# Side-chain swaps in a nanobody against an anti-anti-sigma factor

The target was an anti-anti-sigma factor from Chitinivorax, possibly a single domain of the protein.

Target sequence: MQIRTERSDRKMKLILAGYFTFDAYREFKNQYTPLLESGDFSELEIDLGQVEYLDSSALGMLLLLRERMDNKPVVLSNAQGTVKQVLEVANFHHLFTMR

Starting nanobody sequence: QVQLVESGGGLVQPGGSLRLSCAASRSLSSFYSVGWYRQAPGKERESVASHDFLGDTEYADSVKGRFTISRDNAKNTVYLQMNSLKPEDTAVYYCTTKDFISLLASWGQGTQVTVSS

The two are predicted to dock like this:
Amino acid sequence: MQIRTERSDRKMKLILAGYFTFDAYREFKNQYTPLLESGDFSELEIDLGQVEYLDSSALGMLLLLRERMDNKPVVLSNAQGTVKQVLEVANFHHLFTMR
Amino acid sequence: QVQLVESGGGLVQPGGSLRLSCAASRSLSSFYSVGWYRQAPGKERESVASHDFLGDTEYADSVKGRFTISRDNAKNTVYLQMNSLKPEDTAVYYCTTKDFISLLASWGQGTQVTVSS
């Protein structure tokens, strides 16, 4: 899985591409951890538009991220097809802002 | 629902050690995170240690280097090894789990740890 980071003002965006599975967890955690430590942002967006597949490990990684964000909003954007369906079945729209 | 039963608390002198155990009624693979919180009298409950499904551990700064969280998947048990105990560690210690499916946190009833000279 590949990750690009974009920043606009106080909003951070991680653009994920490929397979969001257990093997991706170290890169995913390494990309967001400095953002959490800085505290210099108001929102984090996870762009799922180029994610082809995700599994229960990916759901767990998103839940762990949400906990570490300490009430700052986490946005899951652009989820498509099966990825969107999995997130909806898991009731993530109750925990994340989805757009 | 999961039932969580803590044990191993008690009275210990400063510099002493205790090992807390938390037996879960379901497989630990059901949880994306397991951990320990504590609450001292008149204070808010605070996170002490956590162990996530990815194998990473996190510790409060006040306990780093003294406390170690671990798990035994075969026994569905989470442990907290507490070394070099200080009076400031006196609190009720709670085991917690966070479920993949329900997304809810579950809590044990707590076990008292008292560190006194």

The site was mostly helical. It combined a hydrophobic surface (target F22, Y25, M61, L63, L64 and L95) with the small S57 and G60 and the charged R26, K29, E67 and R68. The nanobody met it with all three complementarity-determining regions (CDRs).

All structures and effects described here were computed, and none was confirmed by experiment. Each round was compared with the baseline, the best design up to that point. Residues are numbered sequentially along each chain, without an antibody scheme, and swaps always refer to the binder.

## Round 1: D52V, F53T and D56W

In CDR2, D52 lay against target L64, F53 covered target S57, G60 and L64, and D56 formed salt bridges with target R26 and K29. Replacing them with valine, threonine and tryptophan was predicted to weaken binding. The variant could not be placed reliably on the target. Losing both an aromatic surface and a complementary charge may have been responsible.

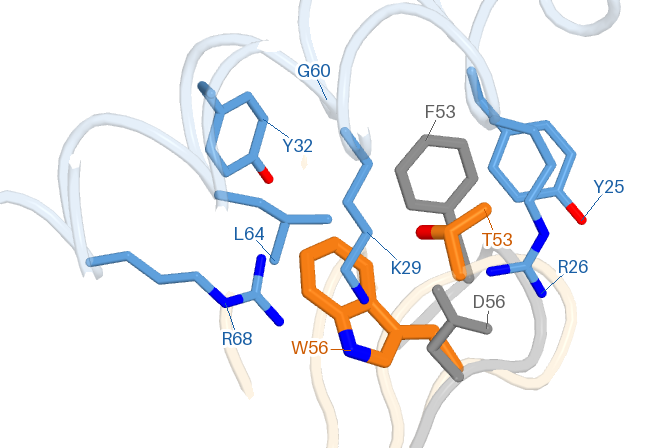
D56W and F53T laid onto the baseline's pose near target R26, K29, G60 and L64, with old side chains gray, new ones orange and target residues blue. Dashes in these pictures mark polar contacts in a single prediction; the text follows the consensus of the predictions, so the two can differ.

## Round 2: D56E and S102E

D56E lengthened the acid paired with target R26 and K29, while S102E added a charge to CDR3, where serine had made no steady contact. Predicted affinity decreased. No dependable pose emerged, and the starting contacts offered no clear explanation, since position 56 kept its charge.

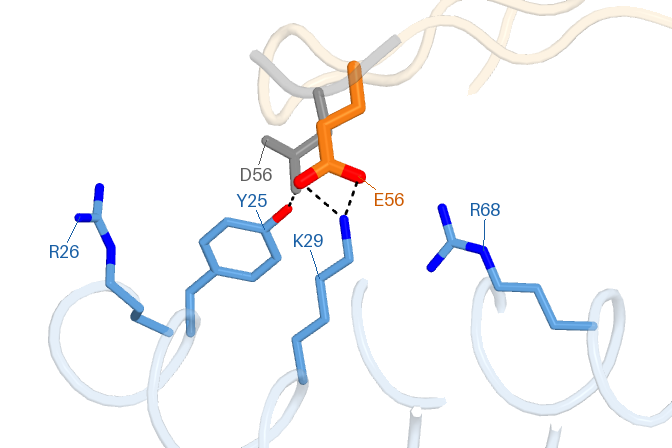
D56E beside target Y25, R26 and K29.

## Round 3: D52K and L54I

D52K reversed the charge next to target L64. L54I moved the branch point of the CDR2 leucine that rested on target F22, Y25 and M61. The pair was predicted to be harmful, and the binding geometry became uncertain. Lysine may have been repelled by the site's basic residues, or isoleucine may have fitted the hydrophobic patch poorly.

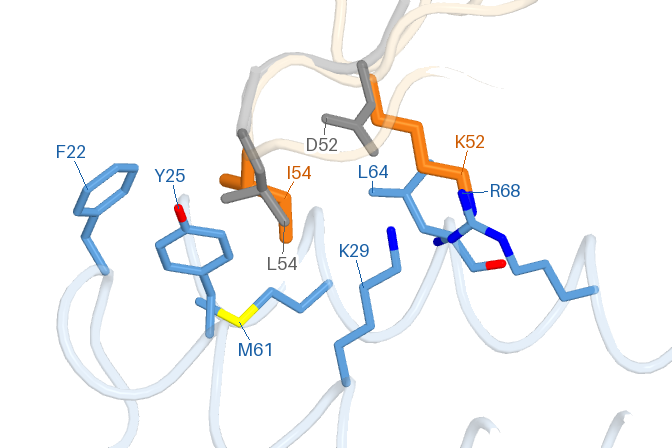
L54I and D52K overlaid on the baseline's pose, with target F22, Y25, K29, M61 and L64.

## Round 4: Y32I and L103D

Y32 in CDR1 lay across target L63, L64 and E67 and hydrogen-bonded to E67, while L103 in CDR3 touched target L63 and L95. Swapping them for isoleucine and aspartate was predicted to diminish binding. No trustworthy complex resulted. Isoleucine could not supply the hydrogen bond, and a carboxylate beside two leucines would probably be costly to strip of water.

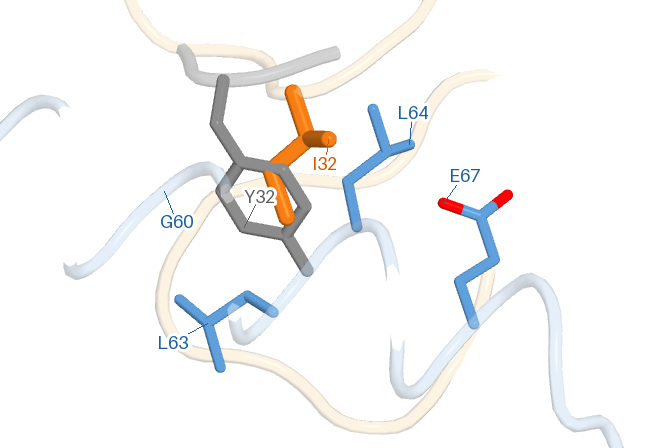
Y32I with target G60, L63, L64 and E67.

## Round 5: Y32F and D56G

Y32F removed the hydroxyl from the residue bonded to target E67, and D56G removed the side chain paired with target R26 and K29. Predicted affinity fell, and the nanobody had no well-defined position. The likely cost was the loss of two polar anchors at once, though their shares could not be separated.

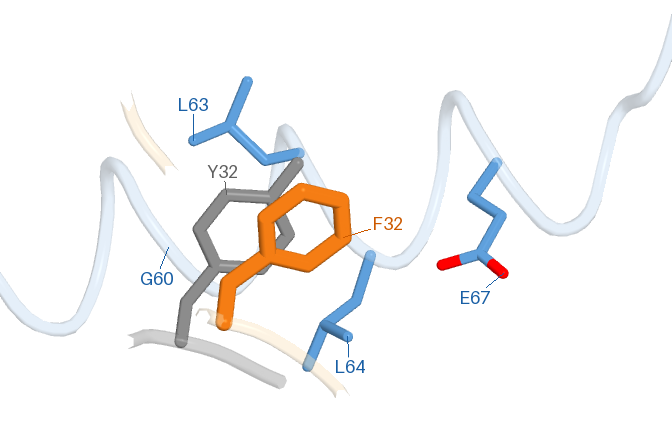
Y32F facing target L63, L64 and E67.

## Round 6: Y32L, F53Y and K98I

Y32L and K98I replaced both partners of target E67, the hydrogen-bonding tyrosine and a salt-bridging CDR3 lysine. F53Y added a hydroxyl to the ring over target S57, G60 and L64. Together they were predicted to be harmful. The pose was unresolved, but two aliphatic side chains would plausibly have left the target glutamate's charge unsatisfied.

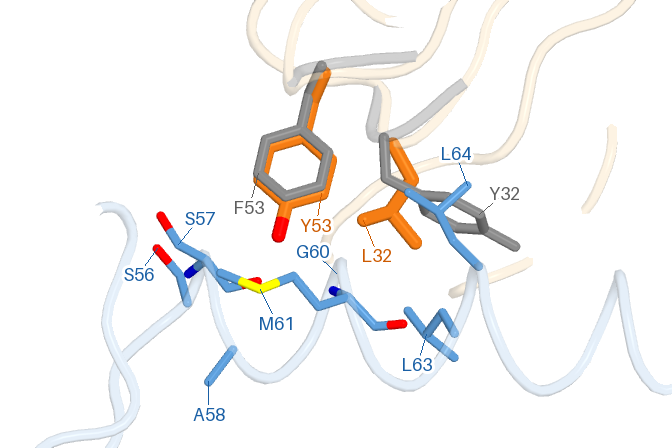
F53Y and Y32L superposed on the baseline's pose, near target S57, G60, L63 and L64.

## Round 7: L54F, S102E and L103G

L54F enlarged the residue on target F22, Y25 and M61. S102E lengthened a serine with no lasting contact, and L103G removed the side chain against target L63 and L95. This combination was predicted to strengthen binding and became the baseline.

F54 kept the leucine's partners and added target S57, G60 and L64, which binder F53 gave up. E102 lay against target N91, hydrogen-bonded to N91 and H94, and made a backbone-to-backbone hydrogen bond with target A90. G103 only grazed the two leucines, while binder D56 gained a hydrogen bond to target Y25. The broader ring and new CDR3 attachment may both have helped, with glycine perhaps letting the loop adjust. S102E had also appeared in round 2, so its effect could not be read apart from its companions.

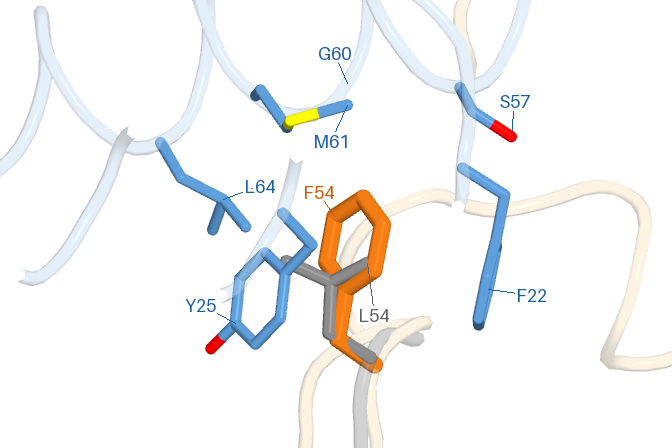
L54F among target F22, Y25, S57, G60, M61 and L64.

## Round 8: F54L, F100D and E102K

F54L shrank the ring on the hydrophobic patch, F100D replaced a CDR3 ring lying on target S56 and G60, and E102K reversed the charge beside target N91 and H94. Predicted affinity decreased sharply, with no credible pose. Removing two aromatic contacts while altering the new polar attachment probably left too little to hold the loops.

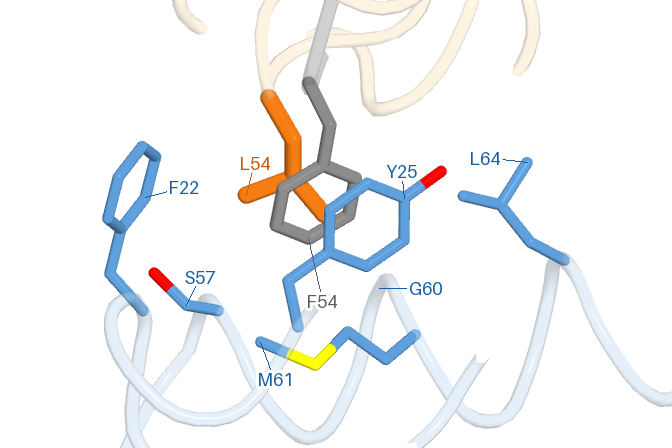
F54L with target F22, Y25, M61 and L64.

## Round 9: E58D and K98Y

E58D shortened a CDR2 acid that by now only brushed target R68, and K98Y replaced the lysine paired with target E67. The swaps were predicted to weaken binding greatly. No reliable arrangement was found. Because E58 had contributed little contact, the loss of the lysine's salt bridge was the likelier cause.

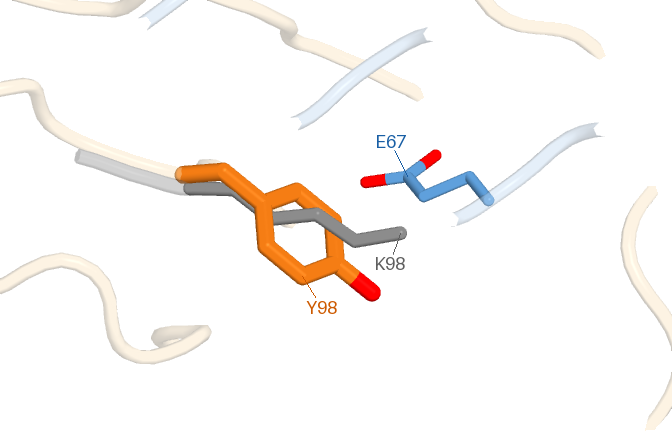
K98Y set onto the baseline's pose beside target E67.

## Round 10: F53M and E102N

F53, now resting on target F22, became a flexible methionine. E102, bonded to target A90, N91 and H94, became a shorter, neutral asparagine. The pair was predicted to boost binding substantially and was carried forward.

M53 settled against target S57. N102 retained the backbone bond to target A90 and its packing and hydrogen bond with N91, but lost the bond to H94. Methionine may have fitted more easily beside binder F54, and an amide may have suited the target's N91 loop without burying a charge. The contacts alone did not account for so large a gain.

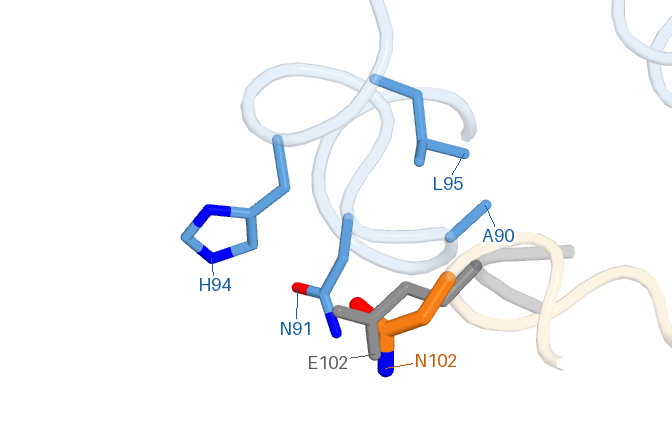
E102N next to target A90, N91, H94 and L95.

## Round 11: F54L, D56Q and N102E

F54L reduced the ring spanning target F22, Y25, S57, M61 and L64. D56Q neutralized the acid bonded to target Y25 and K29, and N102E restored glutamate beside target A90 and N91. The set was predicted to be very harmful and gave no settled pose. Two earlier gains had been partly undone and a salt bridge removed, any of which could have mattered.

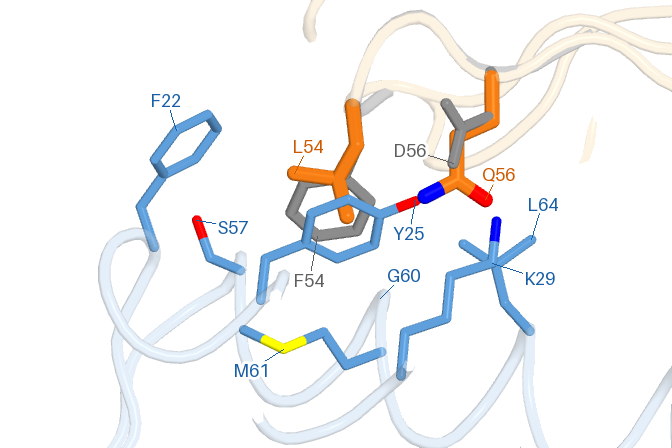
F54L and D56Q laid over the baseline's pose, with target F22, Y25, K29 and M61.

## Round 12: F54L and K98R

Leucine replaced F54 on the hydrophobic patch, and arginine replaced K98, which both lay against target E67 and paired with its charge. Predicted affinity dropped steeply.

L54 kept four partners but lost target S57, and R98 kept the salt bridge without the packing. Binder M53 gained target G60, while binder D56 lost its bond to target Y25. Looser packing at either swapped position was a plausible cause.

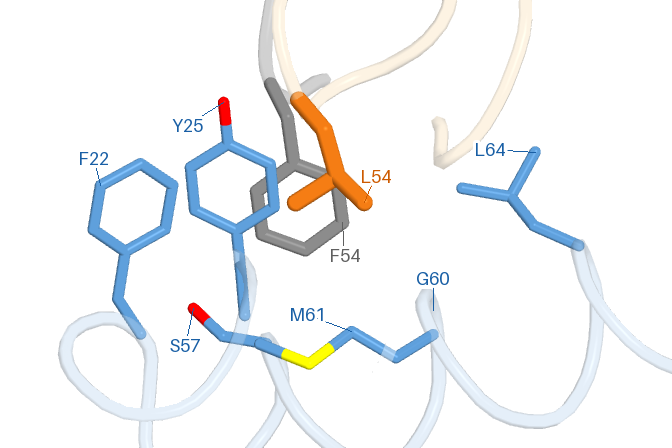
F54L against target F22, Y25, S57, M61 and L64.

## Round 13: M53F, F54L and K98R

M53F and F54L restored the starting CDR2 residues, replacing the methionine on target S57 and the ring on the hydrophobic patch. K98R again altered the partner of target E67. The three were predicted to diminish binding markedly.

F53 regained target G60 and L64 alongside S57, but L54 held only F22 and Y25. R98 preserved both kinds of contact with target E67. In CDR3, F100 lost target L59 and N102 lost its backbone bond to target A90. A ring at 53 therefore seemed a poor substitute for one at 54.

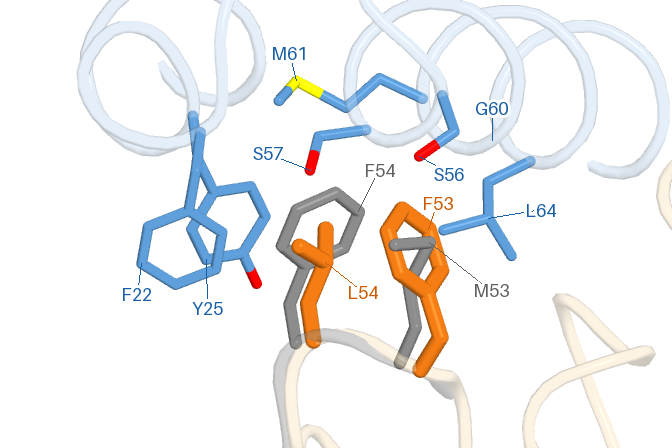
F54L and M53F near target F22, Y25, S57, G60 and L64.

## Round 14: Y32F and F100H

Y32F took the hydroxyl from the tyrosine on target L63, L64 and E67. F100H put a smaller, more polar ring where phenylalanine covered target S56, L59 and G60. The pair was predicted to be strongly harmful.

F32 kept its packing and added target G60, but lost the hydrogen bond to E67. H100 touched only target S56. A salt bridge gained between binder E58 and target R68 apparently could not offset these losses.

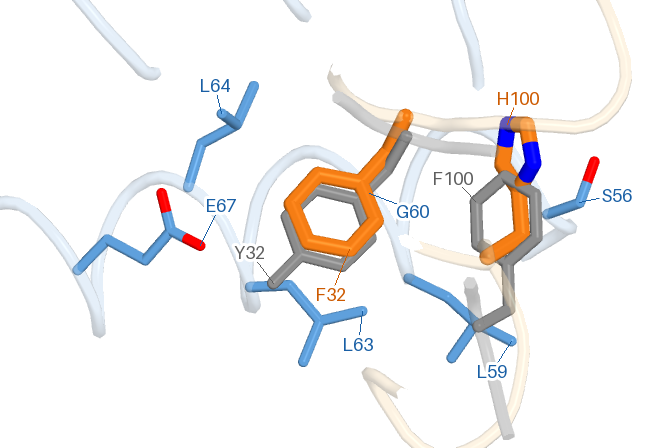
Y32F and F100H with target S56, L59, G60, L63 and E67.

## Round 15: K98S and D99V

K98S shortened and neutralized the partner of target E67, while D99V replaced a CDR3 acid that scarcely reached target L63. Binding was predicted to weaken considerably.

S98 and binder S33 both hydrogen-bonded to target E67, and V99 made no stable contact. Binder D52 and D56 gained contacts with target Y25, but M53 lost target S57, F100 lost target L59, and N102 lost its backbone bond to target A90. Neutral hydrogen bonds apparently did not replace the salt bridge, although valine may also have disturbed the loop.

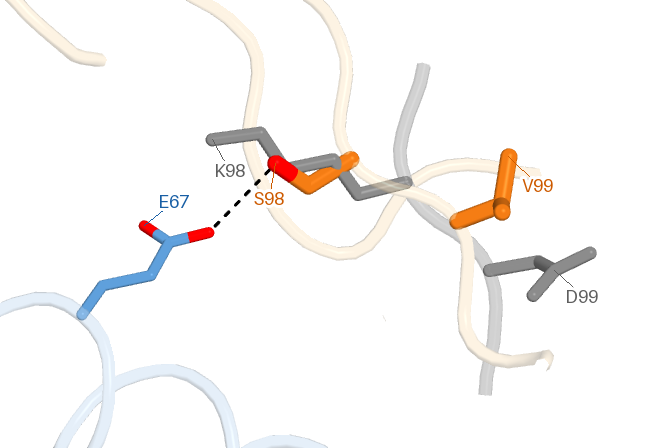
K98S and D99V with target E67.

## Round 16: D56E and D99E

Two aspartates each grew by one methylene: D56, which bonded to target Y25 and K29, and D99, at the fringe of target L63. The pair was predicted to be helpful and became the baseline.

E56 gave up the Y25 hydrogen bond but formed salt bridges with both target R26 and K29. E99 remained marginal, so the longer reach at 56 was the more likely source of the gain. D56E had been part of an unfavorable pair in round 2, suggesting that its value depended on the surrounding sequence.

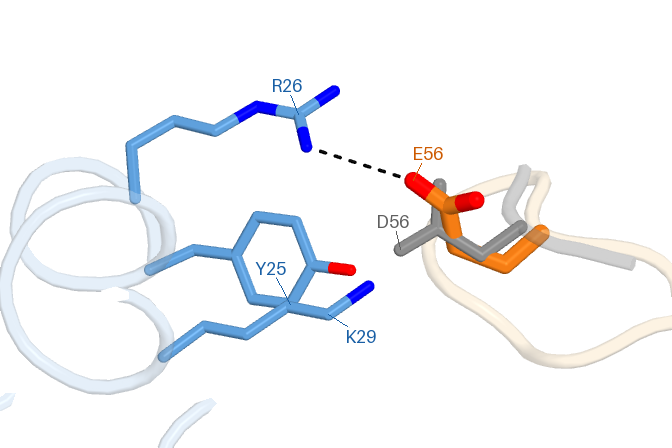
D56E facing target Y25, R26 and K29.

## Round 17: F54L and E56N

F54L trimmed the ring on the hydrophobic patch, and E56N replaced the acid bridging target R26 and K29 with a short amide. Predicted affinity decreased greatly. L54 lost target S57, while N56 made only a hydrogen bond to target Y25. Reduced packing and the loss of both salt bridges probably acted together.

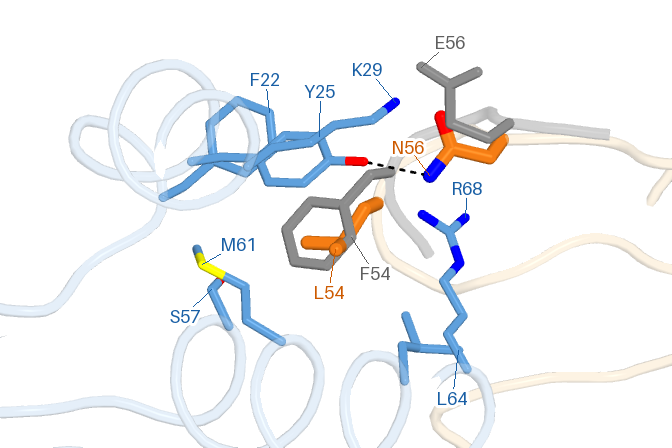
F54L and E56N with target F22, Y25, K29, S57 and M61.

## Round 18: F54L and E56K

The same swap on the hydrophobic patch was paired with a charge reversal opposite target R26 and K29. These swaps were predicted to diminish binding severely, and no convincing complex formed. Lysine would probably be repelled by both basic residues, compounding any loss from the smaller side chain at 54.

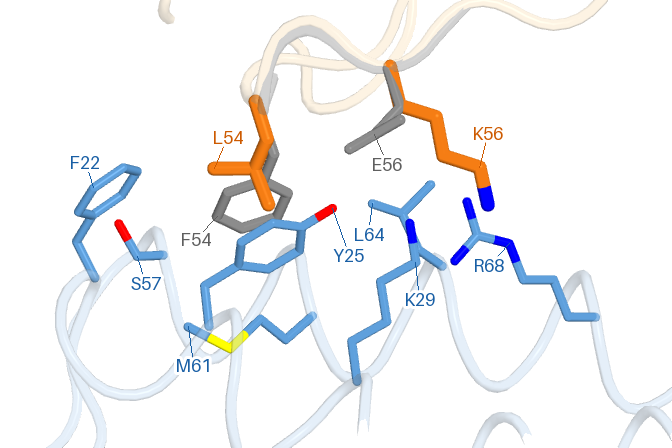
F54L and E56K placed on the baseline's pose, near target F22, Y25, K29 and R68.

## The resulting design

The best design came from round 16 and differed from the start by F53M, L54F, D56E, D99E, S102N and L103G. Its interface was modelled with confidence, and its predicted binding was far stronger than that of the starting nanobody.

Final sequence: QVQLVESGGGLVQPGGSLRLSCAASRSLSSFYSVGWYRQAPGKERESVASHDMFGETEYADSVKGRFTISRDNAKNTVYLQMNSLKPEDTAVYYCTTKEFINGLASWGQGTQVTVSS

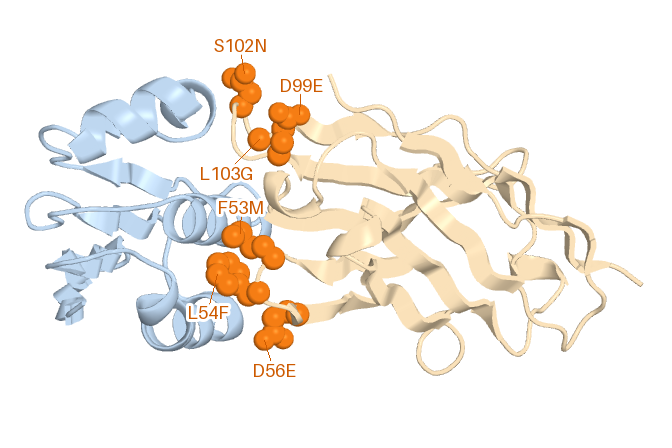
The whole final complex, with the target pale blue, the binder pale orange and side chains that differ from the start as orange spheres.

## What this target wants from a binder

Since every round combined swaps, the preferences at single positions remain inferences. In CDR2, the predictions favored phenylalanine at 54, spanning target F22, Y25, S57, M61 and L64, with a flexible methionine at 53 against S57. They favored an acid at 56, ultimately glutamate, to pair with target R26 and K29. Binder D52 stayed against target L64.

Target E67 was best served by a hydrogen-bonding tyrosine at 32 and a salt-bridging lysine at 98. Elsewhere in CDR3, the predictions favored phenylalanine at 100 over target S56, L59 and G60, and asparagine at 102 to bond with target A90 and N91. Glycine sufficed at 103, and glutamate at 99 made little contact.

The predictions argued against returning to leucine at 54, which featured in six large losses, and against neutral or positive residues at 56. They also disfavored polar replacements for F100 and swaps of Y32 or K98, even the conservative Y32F and K98R in the combinations tried.